The starting design is an 84-residue minibinder with three helices, set against a DUF2147 domain-containing protein from Alphaproteobacteria. All structures and outcomes here are computed predictions, not laboratory measurements.

Target sequence: MMKRLQGAILVGLLLSGTASAASIGKWNSGEINGFTRYWTTNNVGDNFVIWCHPERKVNGTLLHIEVDGQTPTPNTRIKLIMDQEILELPVNEQGYIDSGCATCSDSFGYVWHRLRAAHTMAVKFHDNRYAGFSLKGAKEILPGPVCPTDWQKKNPNS

Starting binder: QVHRKLTPEEAEQHVLDNVSKQAKHAIGKADSLAEMIAAAAEVFLAGERLYRYPGPDASPERPRKLAGRMRALLIRIIEERLAQ

Predicted complex (target, then binder):
């Protein structure tokens, strides 16, 4: 490592103006085969996708997150950071964060409400893959009422 | 499903993870050393904006150390790119 290179890099880092990396993408929604998909993509092509089916007879309400082109390792936990808070979420056998258990359902609802209110969001997978996502437009795109979870569909009196 | 506040160490690592991800992308597509340095500077500033001091009385030493760690990481990423 050359001292002149390190010195030039250090000086450059001290002289930079303000730039924002948080305005990379916007939140979007669309419908496919009765599902509503709410999603955002960051500047490197990572994806944060919420799949929602409102009908009680159709499962598939879940989070689908891709970092570096791949979902998290099945049967691990990921960390979701929203502003200065952290939440751990279990990943199922298919690589999704589903809503099919009671605690999974509660977590899905919490995440839904926080995504509409927080300013920053990031994920870190068990294998240390990391992605940050913009929450710009999330409140406009995600409806106030949480999409029915798969647990709620199976447990209507709960 | 316990949500909690980040510890100071977690908040710092969160910033370093962001810097690493953004720098590898931006430096990876730069066409010159000057562009690599400019990209690193932008990523450094974004990292500083992401760092929310965890309380009103946070020691000034922690932000200074974090800045040093960010710079060391950015230098390493540029060196890795130049070696390719």
């Amino acid at each position: 490592m050359m001292k002149r290179l390190q010195g030039a890099i250090l000086v450059g880092l001290l002289l930079s103006g303000t730039a924002s990396a948080a305005s990379i993408g916007k939140w979007n929604s669309g419908e496919i085969n009765g599902f509503t998909r709410y999603w955002t993509t960051n500047n490197v092509g990572d994806n944060f996708v919420i799949w929602c089916h409102p009908e009680r007879k159709v499962n598939g309400t879940l989070l689908h997150i891709e970092v570096d082109g791949q979902t998290p390792t099945p049967n691990t936990r990921i960390k979701l950071i929203m502003d200065q808070e952290i939440l751990e979420l279990p990943v199922n056998e298919q690589g999704y964060i589903d809503s099919g258990c009671a605690t999974c359902s509660d977590s899905f609802g919490y995440v839904w409400h926080r995504l509409r209110a927080a300013h920053t969001m990031a994920v870190k997978f068990h294998d240390n893959r990391y992605a940050g996502f913009s929450l710009k437009g999330a409140k406009e795109i995600l409806p106030g009422p949480v999409c029915p979870t798969d647990w709620q569909k199976k447990n209507p009196n709960s | 499903q316990v949500h909690r506040k980040l510890t100071p160490e977690e908040a710092e690592q969160h910033v370093l993870d962001n810097v690493s991800k953004q720098a590898k992308h931006a430096i990876g597509k730069a066409d010159s050393l000057a562009e690599m340095i400019a990209a690193a500077a932008e990523v450094f500033l974004a990292g500083e904006r992401l760092y929310r001091y965890p309380g009103p009385d946070a020691s000034p030493e922690r932000p200074r150390k974090l800045a040093g760690r960010m710079r060391a990481l950015l230098i390493r990423i540029i060196e890795e790119r130049l070696a390719q």

The binder's opening loop runs beside a target strand, with R4 and L6 making backbone hydrogen bonds to target I86 and Q84. On helix 1, binder H14, D17, N18 and K21 gather around target Y130. D17 also forms a salt bridge with target K124, as K21 does with target D46 and D68. Helices 2 and 3 lean on the target's largely hydrophobic N-terminal stretch. Each step makes its changes to the best design so far.

Problem: Is complex formation with the target favoured or disfavoured by R71L with E79R?

Solution: Favoured, in the prediction, and both changes are carried forward. On helix 3, R71 rests against target L10 and L13, while E79 grazes target L5 and Q6. The binder shifts, and neither replacement keeps a lasting contact with the target, so the contacts do not explain the gain.

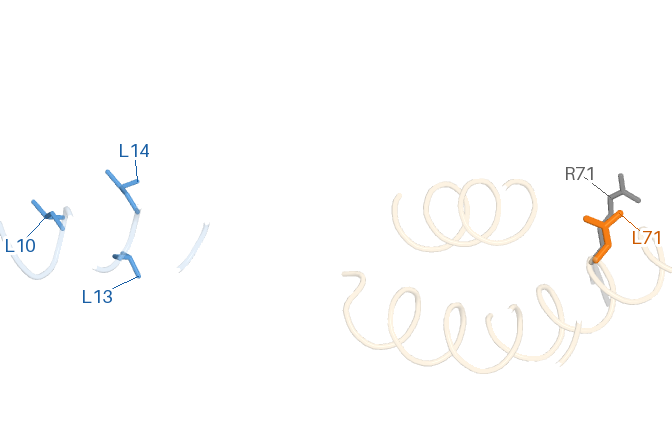
R71L near target L10, L13 and L14, with the old side chain gray, the new one orange and target residues blue. Dashes in these pictures mark polar contacts in a single prediction; the description keeps to bonds found in a majority of the models.

Problem: How is the thermodynamic favourability of binding affected by D17E with K21E?

Solution: It is predicted to fall sharply, and the binder can no longer be placed reliably. Both original residues form salt bridges. Glutamate at 21 would bring negative charge toward target D46 and D68, a plausible source of repulsion, though this step cannot separate the two changes.

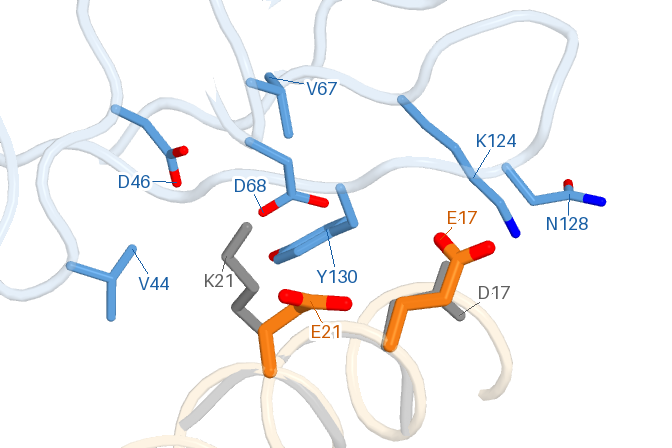
K21E and D17E laid onto the earlier pose, near target D46, D68, K124 and Y130.

Problem: How does R4Y with N18Q look for binding?

Solution: Very poor; predicted binding deteriorates greatly. In the opening loop, Y4 keeps the backbone bond to target I86 and adds a hydrogen bond to target E88. Q18, like the asparagine before it, lies against target Y130. The binder shifts, gaining loop contacts while D17 loses its packing against target K124. Nothing here clearly explains so large a loss.

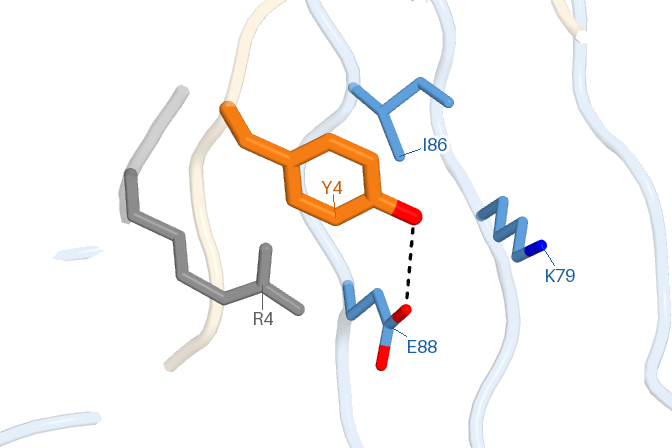
R4Y beside target K79, I86 and E88.

Problem: Do A11L and D17E, both on helix 1, favour or disfavour the complex?

Solution: They strongly disfavour it in the model. L11 settles against target Q84, which alanine only brushes, and E17 retains the salt bridge to target K124. The pose moves, however, and binder K21 and R52 stop packing against target Y130 and Q84, respectively. The larger side chains may disturb how the helix sits.

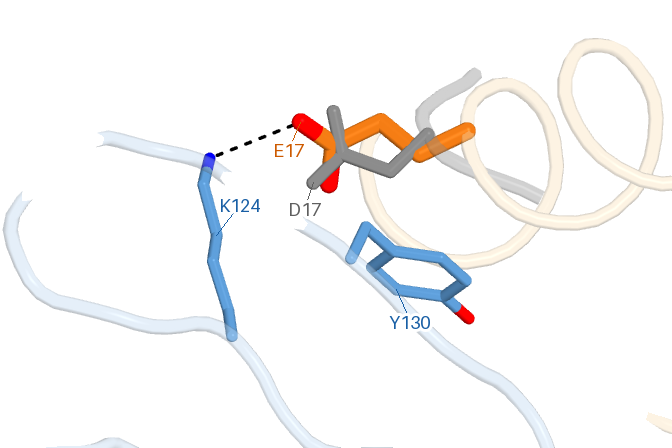
D17E with target K124 and Y130.

Problem: What happens to the favourability of binding with D17Y and K21F?

Solution: It goes far down, by prediction. The rings find surfaces to touch, Y17 on target K124 and Y130, and F21 on target V44, Y130 and A131. But both positions lose their salt bridges, and in the shifted pose binder Q22 loses its hydrogen bond to target N43. Aromatic packing seems a poor substitute for paired charges here.

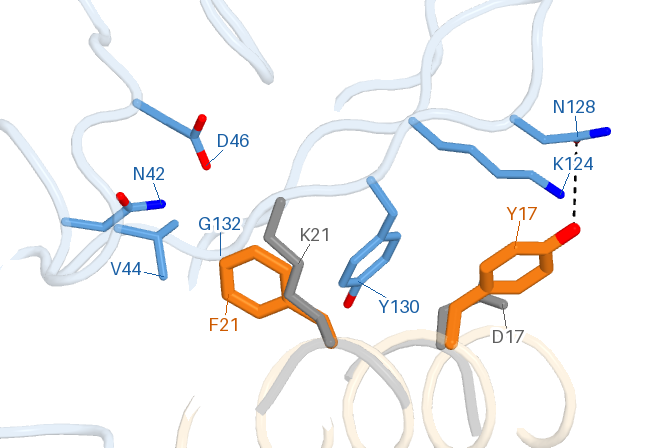
K21F and D17Y near target V44, D46, K124 and Y130, with the old binder laid onto the new pose.

Problem: How does K21T alone look for binding?

Solution: Poor; modelled binding weakens. Threonine still touches target Y130, but gives up lysine's hydrogen bond to that residue's backbone and the salt bridges to target D46 and D68. The binder moves, and its Q22 lets go of target N43. This suggests that the acidic patch calls for a long, positively charged side chain.

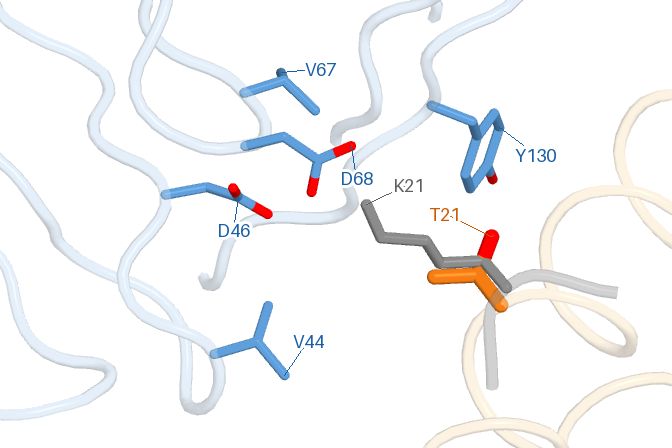
K21T among target V44, D46, D68 and Y130.

Problem: Is complex formation favoured or disfavoured by D17P?

Solution: Heavily disfavoured in the prediction, which finds no dependable bound arrangement. Proline has no charge to pair with target K124, as aspartate does. It also lacks the backbone NH used in helical hydrogen bonding, so it may distort helix 1 beside target Y130.

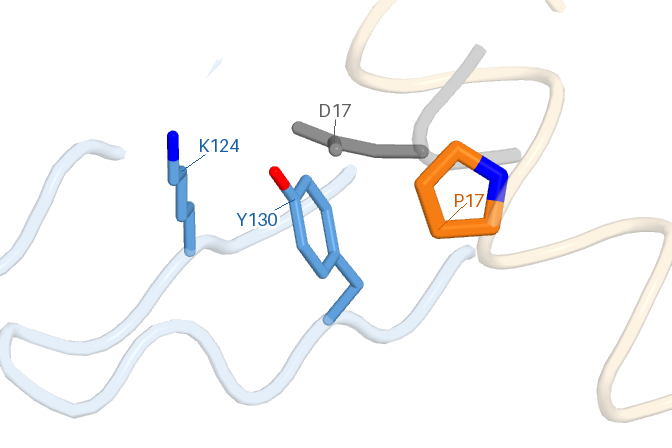
D17P with target K124 and Y130.

Problem: How does R76K affect the thermodynamic favourability of binding?

Solution: It is essentially unaffected in the model, and R76 stays. Neither side chain at this helix 3 position engages the target consistently, and the swap preserves the positive charge.

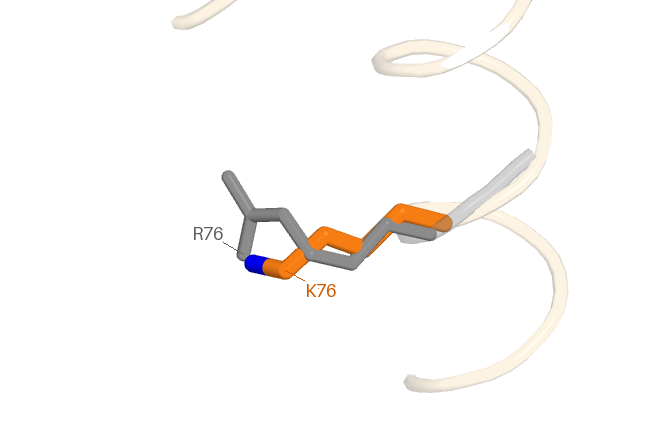
R76K, with no target residue close enough to draw.

Problem: How does Y53K with P63K look for binding?

Solution: Promising: predicted binding improves, and both changes join the best design so far. On helix 2, K53 reaches target H119, whereas tyrosine has no regular partner, and binder R52 leaves target Q84. Position 63 has no lasting target contact either way, though removing proline might steady helix 3. Either change could be responsible.

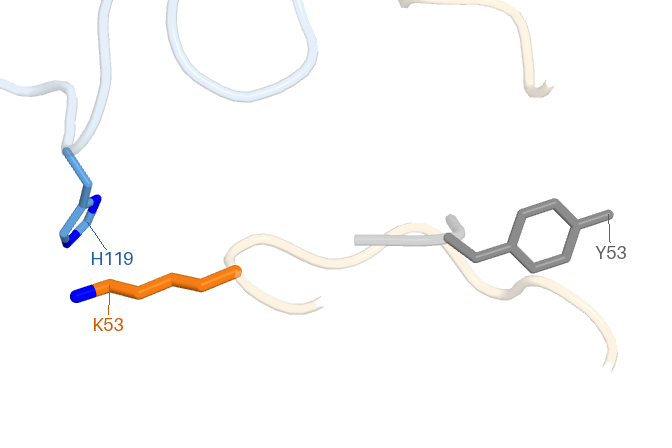
Y53K beside target H119, with the old binder laid onto the new pose.

Problem: Is the complex favoured or disfavoured by Q1D with E10Y?

Solution: Strongly disfavoured, as computed. The binder's first residue still only skims target L87, T103 and S107. On helix 1, Y10 lies against target K79 and I86, where glutamate only brushes the latter. Meanwhile binder R4, K21 and K53 lose packing against target I86, Y130 and H119, respectively. The ring may crowd R4, but its effect is not isolated.

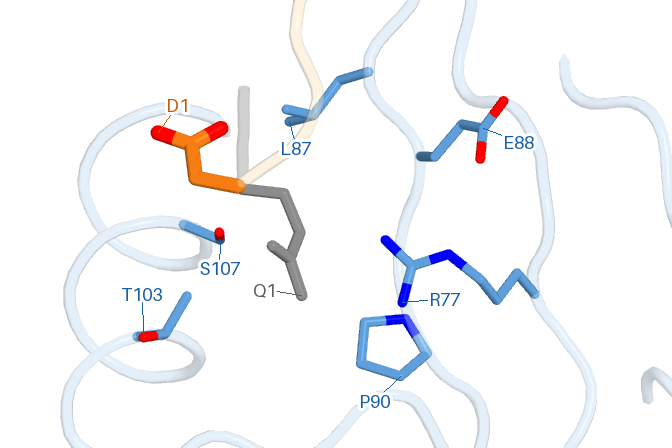
Q1D near target L87, E88, T103 and S107.

Problem: How does the favourability of binding respond to Q1S with K21I?

Solution: It is expected to drop steeply. Serine, like glutamine, makes only glancing contact near target S107. Isoleucine keeps position 21 against target Y130, but cannot hydrogen bond to its backbone or pair with target D46 and D68. Losing those polar links probably contributes, as with K21T.

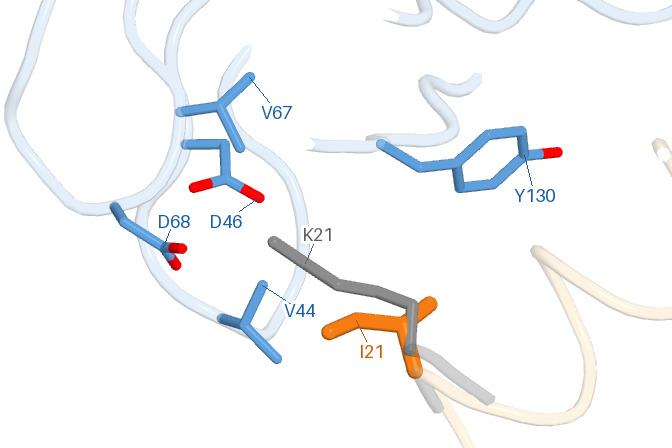
K21I among target V44, D46, D68 and Y130.

Problem: How does L6I with K21E look for binding?

Solution: Very poor, with much weaker binding predicted. I6 keeps the loop's backbone bond to target Q84 but loses leucine's contact with target I81. E21 forfeits the salt bridges to target D46 and D68, and binder Q22 no longer bonds to target N43. Both changes could hurt.

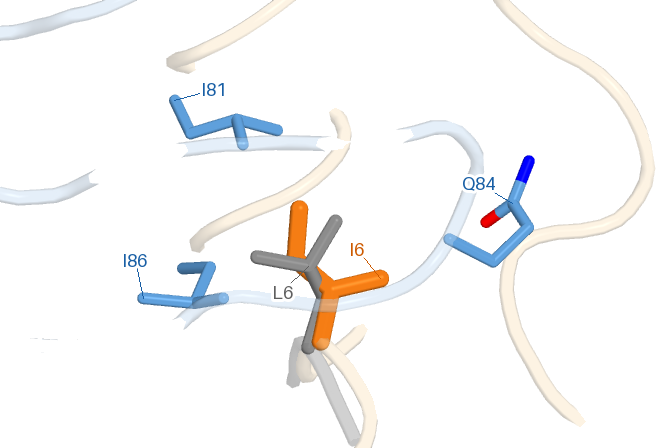
L6I near target I81, Q84 and I86, with the old binder laid onto the new pose.

Problem: Does D17E by itself favour or disfavour complex formation?

Solution: It strongly disfavours the modelled complex. Glutamate keeps the salt bridge to target K124 and the contact with target Y130. Binder K21 and K53 lose packing against target Y130 and H119, while binder H25 gains a hydrogen bond to the backbone of target N43. These differences hardly account for the size of the loss. Perhaps the extra methylene fits badly; the same charge is evidently not enough.

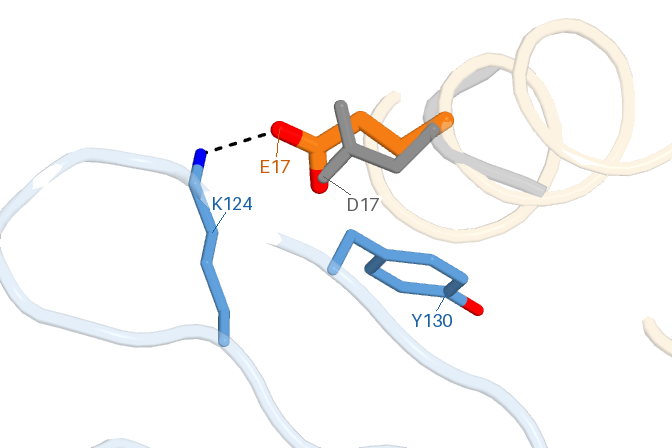
D17E beside target K124 and Y130.

Problem: How is the thermodynamic favourability of binding affected by L6Q?

Solution: It goes down in the prediction. Glutamine preserves the backbone bond to target Q84 but, like isoleucine, misses target I81. Binder R4 also loses its packing against target I86 and comes near the like charge of target K79. Leucine's shape and nonpolar surface probably suit the patch formed by target I81 and I86.

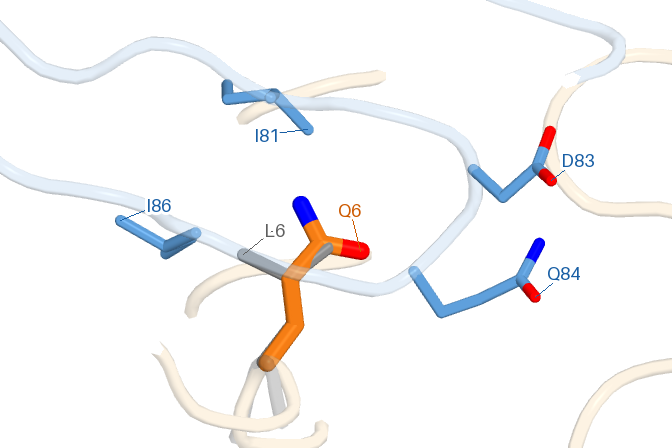
L6Q near target I81, Q84 and I86, with the old binder laid onto the new pose.

Problem: How does H14Y look for binding?

Solution: Poor; computed binding deteriorates. Tyrosine maintains this helix 1 position's contacts with target I81 and Y130 and adds target A122, but histidine's hydrogen bond to Y130 disappears and the binder shifts. The smaller ring and its polar link seem worth more than the added surface.

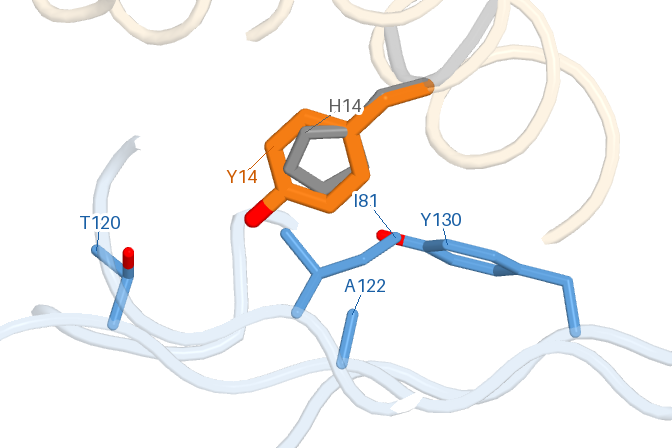
H14Y near target I81, A122 and Y130, with the old binder laid onto the new pose.

Problem: Is complex formation favoured or disfavoured by V2T with K53A?

Solution: Neither; predicted formation is about the same, and the changes are not kept. Valine and threonine alike only skim target I86, L87 and E88. A53 gives up target H119 and lightly touches target Q84 and T120, which suggests that the H119 contact matters little.

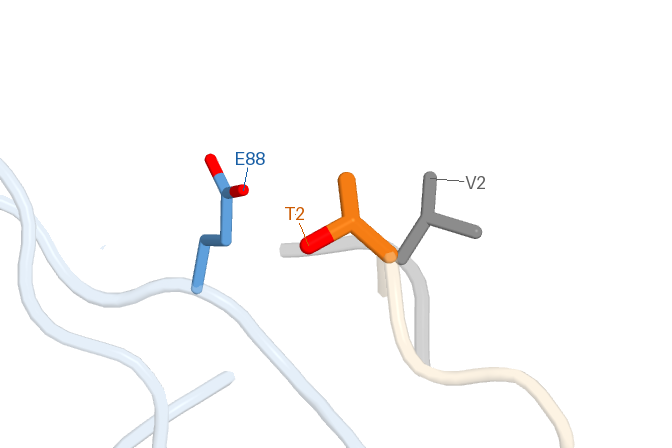
V2T beside target E88.

Problem: What do L6E and E10K do to the favourability of binding?

Solution: They lower it greatly in the model, leaving the binder's placement uncertain. Glutamate would put a charge where leucine meets the nonpolar target I81 and I86, a likely penalty given L6Q. E10K also reverses a charge near target I86 and may share the blame.

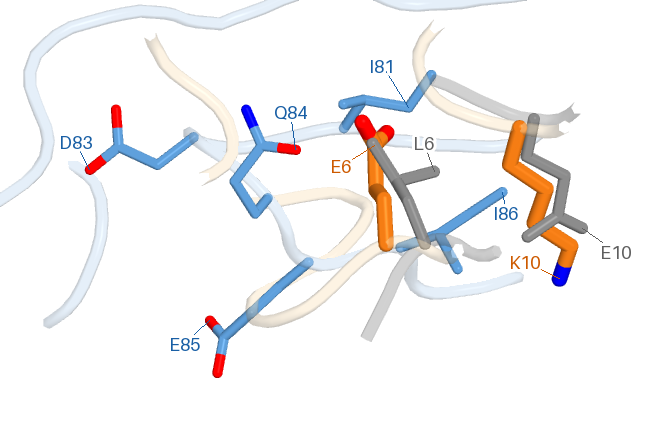
L6E and E10K laid onto the earlier pose, near target I81, Q84 and I86.

Problem: How does P54V look for binding?

Solution: Promising: binding is predicted to improve, and the change is kept. At the end of helix 2, proline touches target D83 and Q84 and bonds to Q84 through its backbone. Valine stays against D83, while the backbone of binder G55 takes over the Q84 bond. Binder N18 gains a hydrogen bond to target Y130, although K21 and K53 lose packing against target Y130 and H119. Removing proline may let the helix end settle more comfortably.

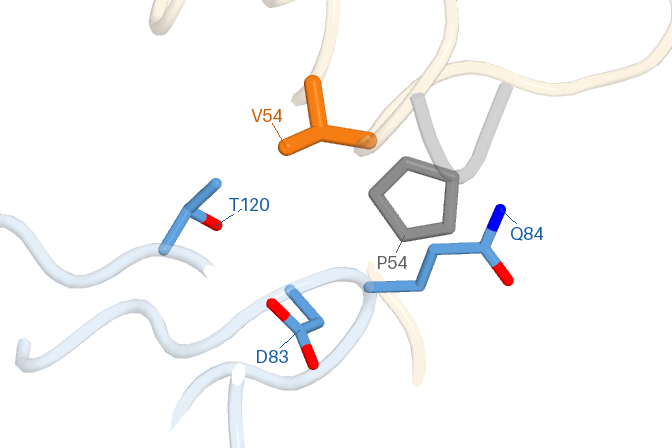
P54V near target D83, Q84 and T120, with the old binder laid onto the new pose.

The best design overall combines Y53K, P54V, P63K, R71L and E79R. It is predicted to bind far better than the starting design, with a confidently modelled interface.

Final binder: QVHRKLTPEEAEQHVLDNVSKQAKHAIGKADSLAEMIAAAAEVFLAGERLYRKVGPDASPERKRKLAGRMLALLIRIIRERLAQ

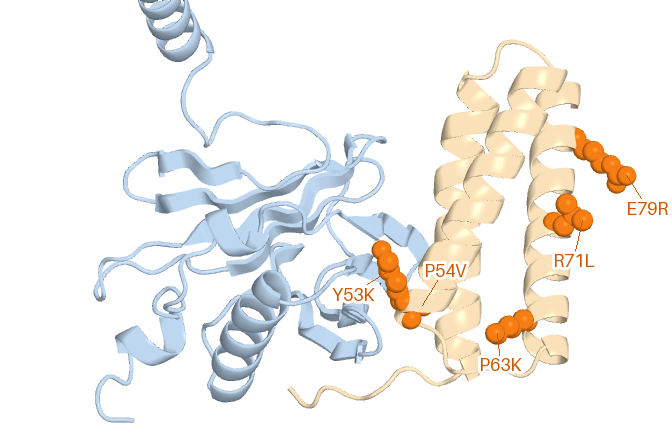
The final complex, with the target pale blue, the binder pale orange and side chains that differ from the start as orange spheres.

So what does this target want? The predictions favour a closely fitted polar face on helix 1, centred on target Y130. Keep binder H14 and N18, which hydrogen bond to it, although N18 is never varied alone. Keep the short aspartate at 17 opposite target K124, and lysine at 21 to reach target D46 and D68. In the opening loop, they favour leucine at 6 against target I81 and I86, alongside the backbone bonds from binder positions 4 and 6.

The predicted gains lie on helices 2 and 3. Valine is preferred to proline at 54, beside target D83, while the other retained changes earn credit only as pairs. The predictions argue against lengthening D17 or replacing it with proline, removing the positive charge at 21, making position 6 polar, and trading helix 1's hydrogen bonds or salt bridges for aromatic bulk.